# Shaping a minibinder against an Anaerobacillus phosphoesterase

The target is a phosphoesterase from Anaerobacillus, or possibly one domain of it. The binding site is mostly loop and centres on a stretch that mixes basic and hydrophobic side chains.

Target sequence: MKVLIISDSHGLQEELFQVFQRHEQEVEIIIHCGDSELPKRSFSAYENLLIVKGNCDYDPEFKDEIQTTISGLNIFLVHGHMHNVKTSAVRLSYQAEELGANLVCFGHTHVAVTFQENGVLYVNPGSFRMPRKRFERSYAIVEYEGKTATVMYYDHLGNEISDLKSSFILV

Starting binder, 63 residues in a helical fold: MTAKEIYERFVSQLPEDDPNYEKFYDALERKGLLDTPEEYVAFMEEFMRENIGEEALEAFMAQ

Predicted starting complex, target first:
Amino acid sequence: MKVLIISDSHGLQEELFQVFQRHEQEVEIIIHCGDSELPKRSFSAYENLLIVKGNCDYDPEFKDEIQTTISGLNIFLVHGHMHNVKTSAVRLSYQAEELGANLVCFGHTHVAVTFQENGVLYVNPGSFRMPRKRFERSYAIVEYEGKTATVMYYDHLGNEISDLKSSFILV
Amino acid sequence: MTAKEIYERFVSQLPEDDPNYEKFYDALERKGLLDTPEEYVAFMEEFMRENIGEEALEAFMAQ
């Protein structure tokens, strides 16, 4: 099964929806980690979308965080601005452990990164509009098969960013 | 060196505690969407000239 993760799109609408349409037959769900800067009604056509509120979002209908389970994978989705993720992952890891999360999807830093800590996979897809530390406007797809998660990154045109690809064993 | 390698070297030398870190990314946000490594290098050069100095840019590019 596959999960698309995108974040920090900061007002982009048509290009964001092009990514959704590019992968909608491929992925089980689309996750947006916040800072869309669009009203929730802009996403009304997308039933398989989970989206959270970031620090630049004003629509009160967005939730601050979402916990869900998809094909046995426990997913925790948060923007990260209330978890001090620019400084460390410590607060986020405590909450992930409390919730029994296998995959944590977050944003806020605009830095594309994947790491595993204490059996939990953390994925930041970077920023779709304003990347930091790299030039690519990016998103990620996590493929989960058996106990293996493979994280692939793509630029806004759908070209793979192959040096960011990684694989992990989830217990 | 390719434009990608030049840009990646610049950002690797710009840690989050550098006063130019937020200045650079704030200016990049105001610039708008860039797509290619060449565009990012051109912006980096403009930023360095305006905020750091031509001598610093020349030294960086000579590495």

Every structure and outcome here is a computer prediction, plausible but never measured. Each mutant is built from and compared with the working design, the best so far. Mutations are always in the binder, and residues numbered above 63 always belong to the target.

## 1. Positions 37 and 40

What happens on changing proline 37 to alanine and tyrosine 40 to phenylalanine? Both helix 3 residues pack against target Phe135, and Tyr40 also hydrogen-bonds to its backbone.

Result: The predicted effect is strongly negative, and no reliable binding pose emerges. Phenylalanine lacks the hydroxyl for that hydrogen bond, a plausible cause, though either mutation could contribute.

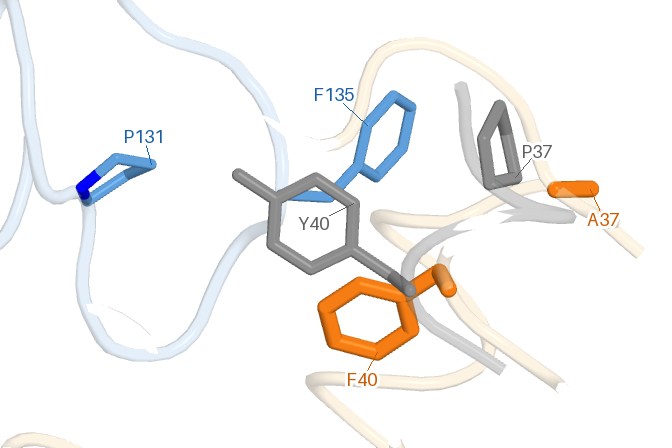
Proline 37 to alanine and tyrosine 40 to phenylalanine, overlaid on the earlier pose near target Pro131 and Phe135, with old side chains gray, new ones orange and target residues blue. In every panel, a dashed line is a polar contact in that particular model; a bond that most other predictions lack is treated as absent in the text.

## 2. Position 29

How does glutamate 29 to glutamine fare? Glu29, in helix 2, rests against target Met130.

Result: The mutation is computed to be highly unfavorable, leaving the binder's placement uncertain. The Met130 contact alone does not explain this. Since glutamine is similar in size, the lost negative charge may matter beside this basic loop.

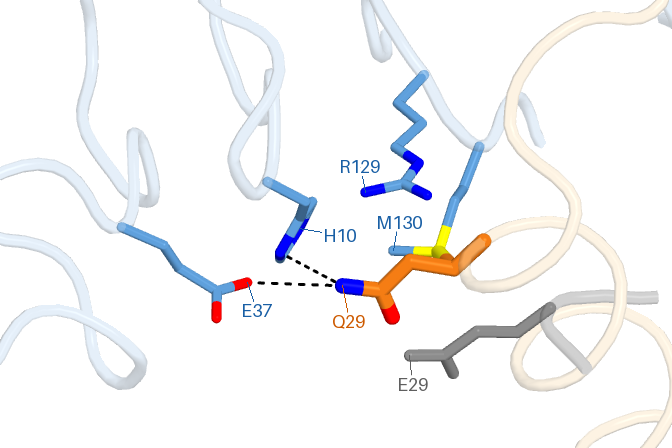
Glutamate 29 to glutamine, with target His10, Glu37, Arg129 and Met130.

## 3. Positions 21 and 37

What follows from tyrosine 21 to isoleucine together with proline 37 to serine? Tyr21, in helix 2, lies against target Arg132 and Lys133, while Pro37 meets Phe135.

Result: The modelled interface deteriorates sharply, with no dependable pose. Isoleucine may cover the long basic side chains less well than a flat ring, and serine offers less nonpolar surface. Their effects cannot be separated.

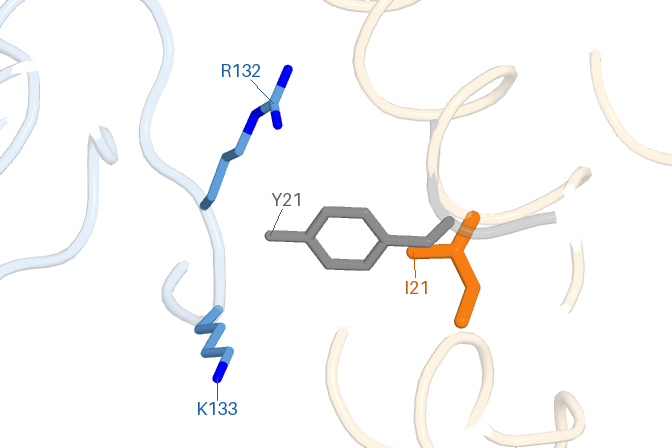
Tyrosine 21 to isoleucine, with target Arg132 and Lys133.

## 4. Positions 25 and 33

What about tyrosine 25 to tryptophan with leucine 33 to phenylalanine? Tyr25, in helix 2, packs on target Arg132 and hydrogen-bonds to the Lys133 backbone. Leu33, in a loop, touches Arg137.

Result: The pair is computed to be very unfavorable, and the complex cannot be placed with confidence. Both replacements are bulkier and tryptophan lacks the hydroxyl, so crowding or a lost hydrogen bond may be responsible.

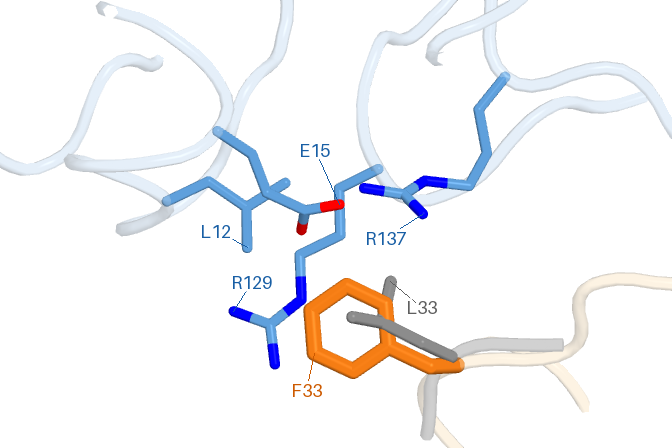
Leucine 33 to phenylalanine, with target Leu12, Glu15, Arg129 and Arg137.

## 5. Position 52

What does isoleucine 52 to methionine do? Ile52, in helix 3, has no lasting contact with the target.

Result: The predicted effect is neutral, and the starting binder remains the working design. Met52 also stays off the interface, which probably explains the indifference.

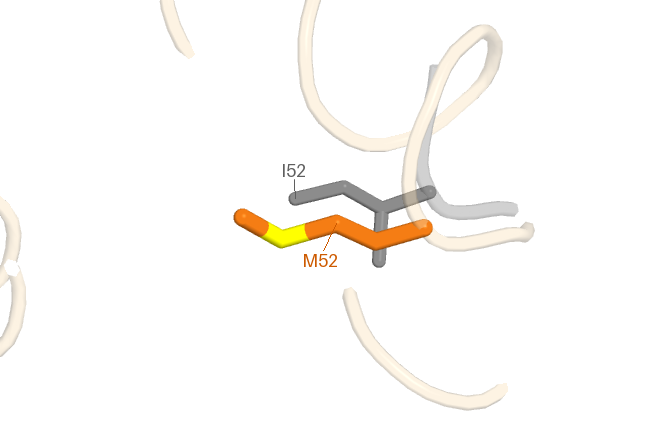
Isoleucine 52 to methionine, with no target residue near enough to draw.

## 6. Positions 33 and 40

How does the binder respond to leucine 33 to lysine and tyrosine 40 to arginine? Leu33 leans on target Arg137, and Tyr40 both packs on Phe135 and bonds to its backbone.

Result: The modelled interface improves greatly, and this mutant becomes the working design. Arg40 preserves both Phe135 contacts. Lys33 forms a salt bridge with target Glu15 but sits near the positive Arg137.

In helix 1, binder Lys4 gains a salt bridge to Glu136, and binder Glu8 gains packing and a backbone hydrogen bond with Phe135. The binder may be seated better overall, but this mutant cannot show which mutation is responsible.

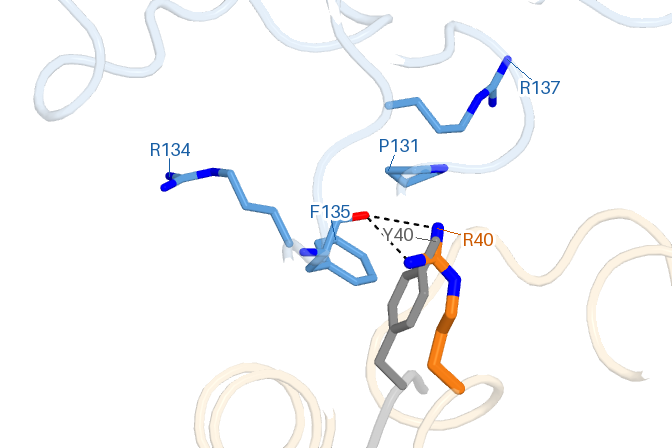
Tyrosine 40 to arginine, with target Pro131, Arg134, Phe135 and Arg137.

## 7. Position 35

What comes of aspartate 35 to asparagine? This loop residue forms a salt bridge with target Arg137 while lying near the like-charged target Glu15.

Result: The predicted effect is negative. Asn35 makes only a hydrogen bond to Arg137, and binder Tyr21 loses its packing on Arg132. These losses seem to outweigh any relief from repulsion.

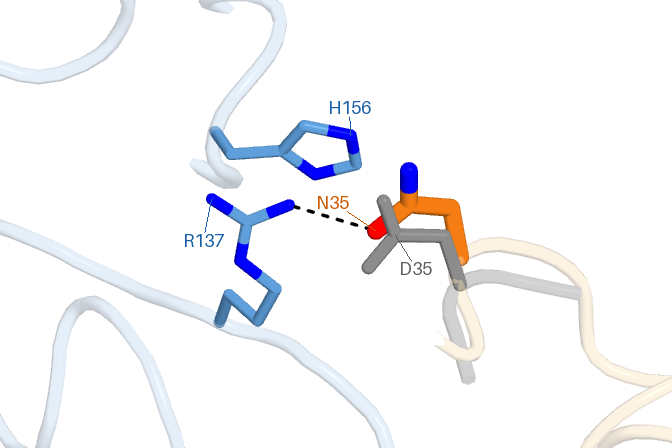
Aspartate 35 to asparagine, with target Arg137 and His156.

## 8. Positions 8 and 12

What is the effect of glutamate 8 to asparagine and serine 12 to threonine, both in helix 1? Glu8 packs on target Phe135 and bonds to its backbone, close to the negative Glu136. Ser12 has no steady partner.

Result: The pair is computed to be favorable and is carried forward. Asn8 keeps the hydrogen bond, though not the packing. Thr12 grazes Lys133, and binder Lys4 now packs against Glu136. Removing a repulsive charge is a likely benefit, but Thr12 may contribute too.

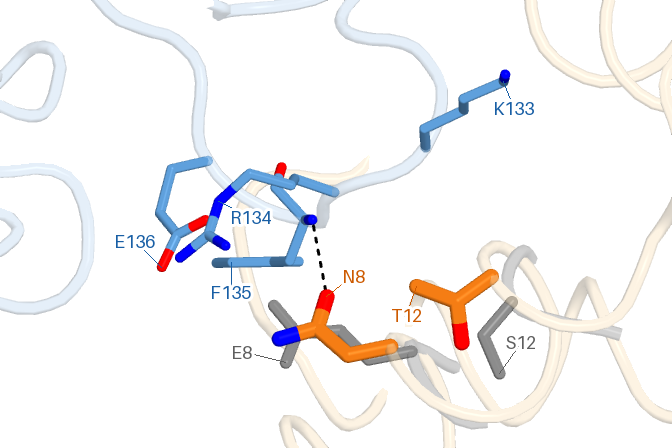
Glutamate 8 to asparagine and serine 12 to threonine, with target Lys133, Arg134, Phe135 and Glu136.

## 9. Positions 4 and 37

How do lysine 4 to tyrosine and proline 37 to alanine fare together? Lys4 touches target Phe135 and Glu136, forming a salt bridge with the latter. Pro37 rests on Phe135.

Result: The modelled interface holds about level, and the working design stays. Tyr4 keeps the packing and hydrogen-bonds to Glu136, while Ala37 still reaches Phe135. This casts suspicion on Phe40 in mutant 1, although the surrounding sequence has changed.

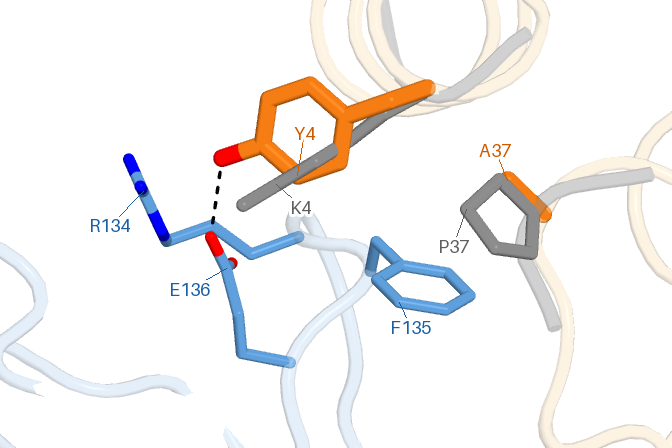
Lysine 4 to tyrosine and proline 37 to alanine, with target Arg134, Phe135 and Glu136.

## 10. Positions 36 and 40

What happens with threonine 36 to valine and arginine 40 to histidine? Thr36, in a loop, brushes target Phe135, while Arg40 packs on it and bonds to its backbone.

Result: The predicted effect is severely negative, and no trustworthy pose remains. Histidine may be too short to reach the backbone as tyrosine and arginine do. Valine could also disturb the binder's loop.

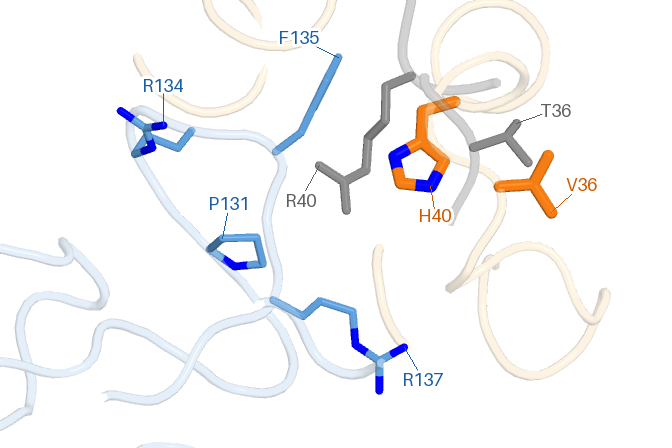
Arginine 40 to histidine and threonine 36 to valine, with target Pro131, Arg134, Phe135 and Arg137.

## 11. Positions 21 and 35

What about tyrosine 21 to histidine with aspartate 35 to tyrosine? Here Tyr21 packs on target Arg132, and Asp35 pairs with Arg137.

Result: The modelled interface deteriorates markedly. His21 only skims Arg132, and Tyr35 makes glancing contact with Phe135, Arg137 and His156. Loosening the hold on both arginines at once probably explains the cost.

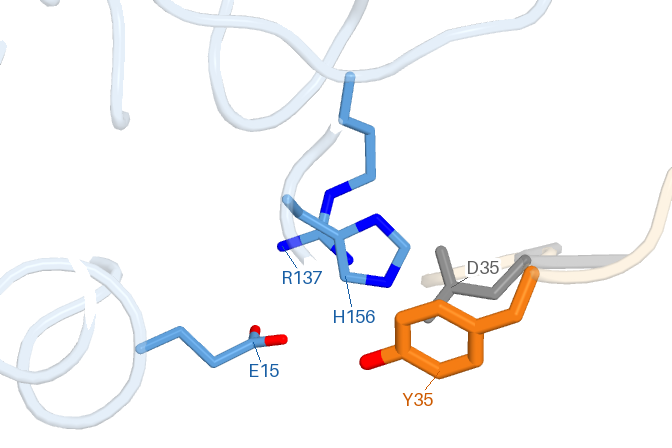
Aspartate 35 to tyrosine, with target Glu15, Arg137 and His156.

## 12. Position 33

What does lysine 33 to leucine, the starting residue, do? Lys33 has a salt bridge to target Glu15 and a like-charged neighbour in Arg137.

Result: The reversal is computed to be favorable and enters the working design. Leu33 packs against Arg137 again, so avoiding repulsion while gaining nonpolar contact appears worth more than the salt bridge. This also suggests that Arg40 drove the gain in mutant 6.

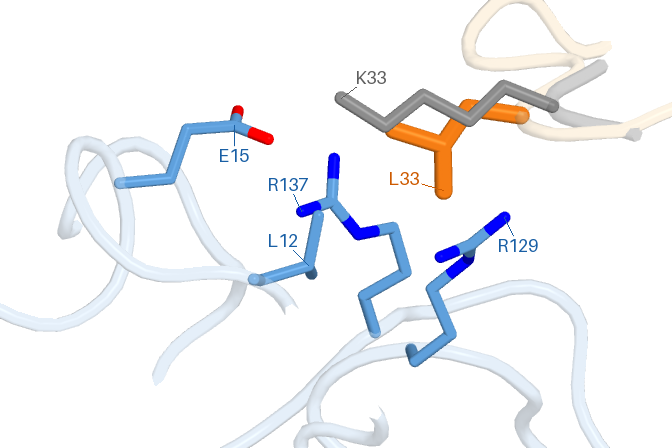
Lysine 33 to leucine, with target Leu12, Glu15, Arg129 and Arg137.

## 13. Positions 11 and 22

What follows from valine 11 to serine and glutamate 22 to glutamine? Val11, in helix 1, packs against target Lys133 and Arg134. Glu22, in helix 2, forms a salt bridge with Arg132.

Result: The predicted effect is negative and large. Ser11 touches Lys133 and bonds to its backbone but leaves Arg134, which binder Tyr7 now contacts. Gln22 hardly reaches Arg132, and binder Glu16 loses its salt bridge to Lys133. The new contacts apparently cannot make up for the lost charge pairs and packing.

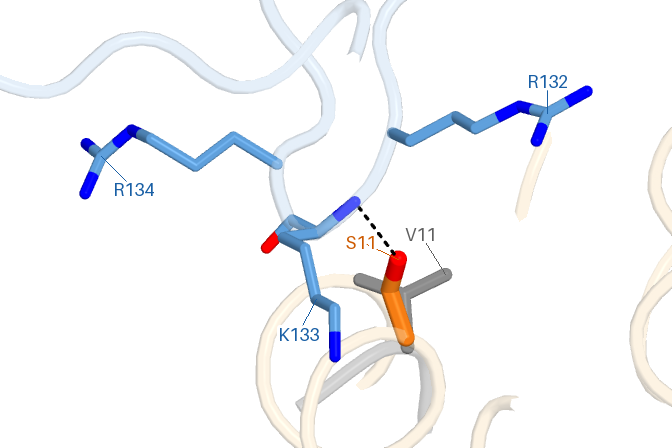
Valine 11 to serine, with target Arg132, Lys133 and Arg134.

## 14. Positions 12 and 34

How does threonine 12 to leucine with leucine 34 to proline fare? Thr12 lightly touches target Lys133, and Leu34, in a loop, lightly touches Phe135.

Result: The pair is computed to be roughly neutral and is not kept. Leu12 still only grazes Lys133, and Pro34 has no steady contact. Binder Leu33 gains packing on Met130 and Pro131, while binder Glu16 loses packing on Lys133. Binder Asp35 loses both its bridge to Arg137 and its repulsion from target Glu15. Gains and losses may cancel.

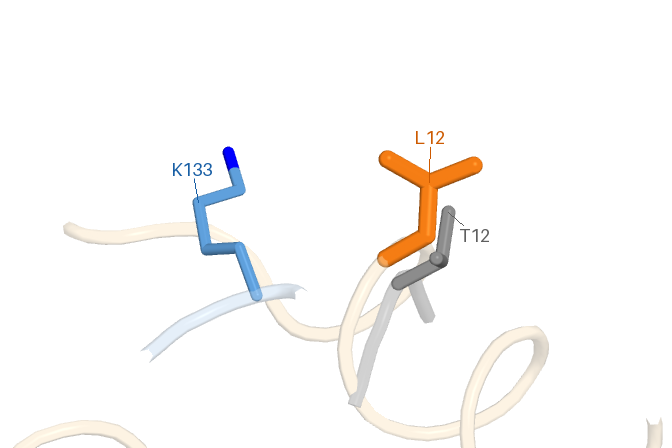
Threonine 12 to leucine, with target Lys133.

## 15. Position 8

What comes of asparagine 8 to phenylalanine? Asn8 hydrogen-bonds to the backbone of target Phe135.

Result: The modelled interface deteriorates steeply. Phe8 packs on Arg134 and Phe135, but its ring cannot make the hydrogen bond, and binder Val11 loses contact with Arg134. Added bulk seems a poor substitute for a polar partner here.

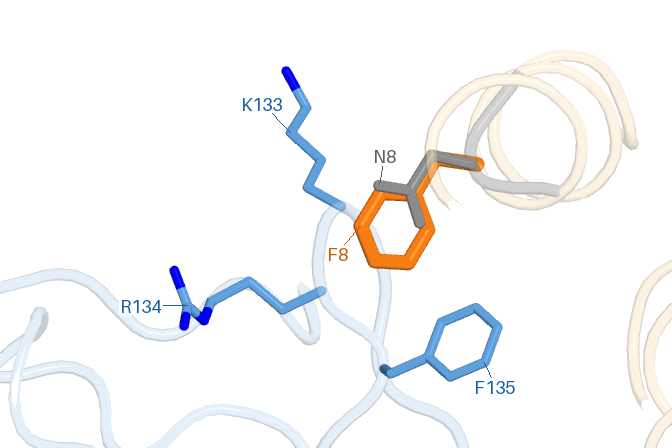
Asparagine 8 to phenylalanine, with the old binder overlaid on the new pose, near target Lys133, Arg134 and Phe135.

## 16. Position 7

What is the effect of tyrosine 7 to phenylalanine? Tyr7, in helix 1, packs against target Phe135.

Result: The mutation is computed to be unfavorable. Phe7 retains that packing, while binder Asp35 loses contact with His156. The contacts do not explain why the hydroxyl matters.

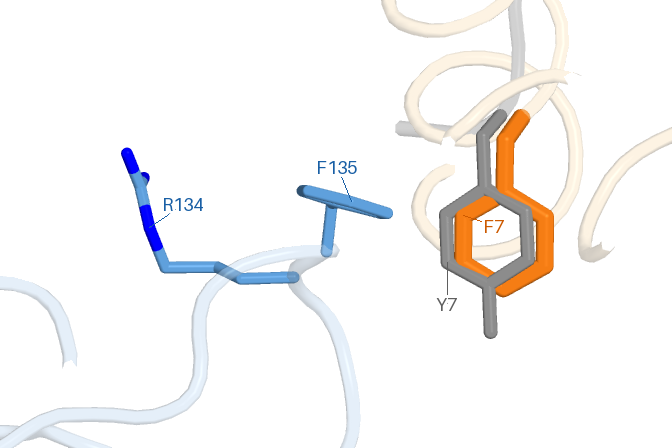
Tyrosine 7 to phenylalanine, with target Arg134 and Phe135.

## The final design

Mutant 12 is the best overall, with a confidently modelled interface and a large predicted advantage over the start. It carries glutamate 8 to asparagine, serine 12 to threonine and tyrosine 40 to arginine.

Final sequence: MTAKEIYNRFVTQLPEDDPNYEKFYDALERKGLLDTPEERVAFMEEFMRENIGEEALEAFMAQ

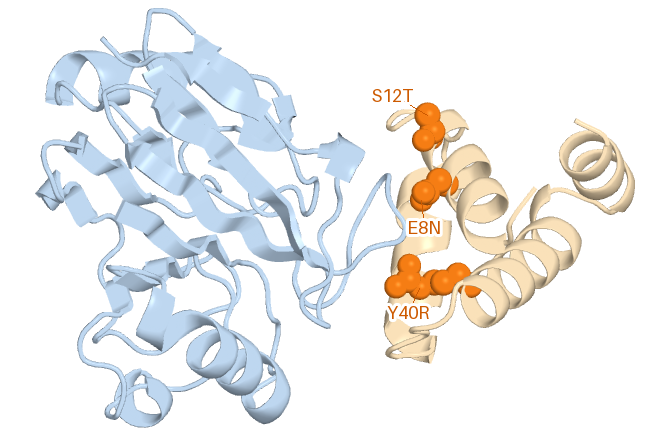
The whole final complex, with the target pale blue, the binder pale orange and side chains that differ from the start as orange spheres.

## What this target wants

The predictions favor surrounding target Phe135 with binder Lys4, Tyr7, Pro37 and Arg40, and hydrogen-bonding to its backbone from a neutral polar residue at 8 and a long donor at 40.

Along the basic loop, they favor both packing and opposite charge. Binder Val11, Tyr21 and Tyr25 cover Arg132 to Arg134, with Tyr25 also bonding to the Lys133 backbone. Binder Glu16, Glu22 and Asp35 pair with Lys133, Arg132 and Arg137 respectively. Leucine suits position 33 beside Arg137, and binder Leu28 and Glu29 cover Met130.

Binder positions 4, 12, 34, 37 and 52 appear more forgiving, though most evidence comes from paired mutations. The predictions argue against positive charge at 33, neutralizing the acids at 29 or 35, phenylalanine at 7 or 8, and probably glutamate at 8 or any residue at 40 that cannot bond to the target's backbone.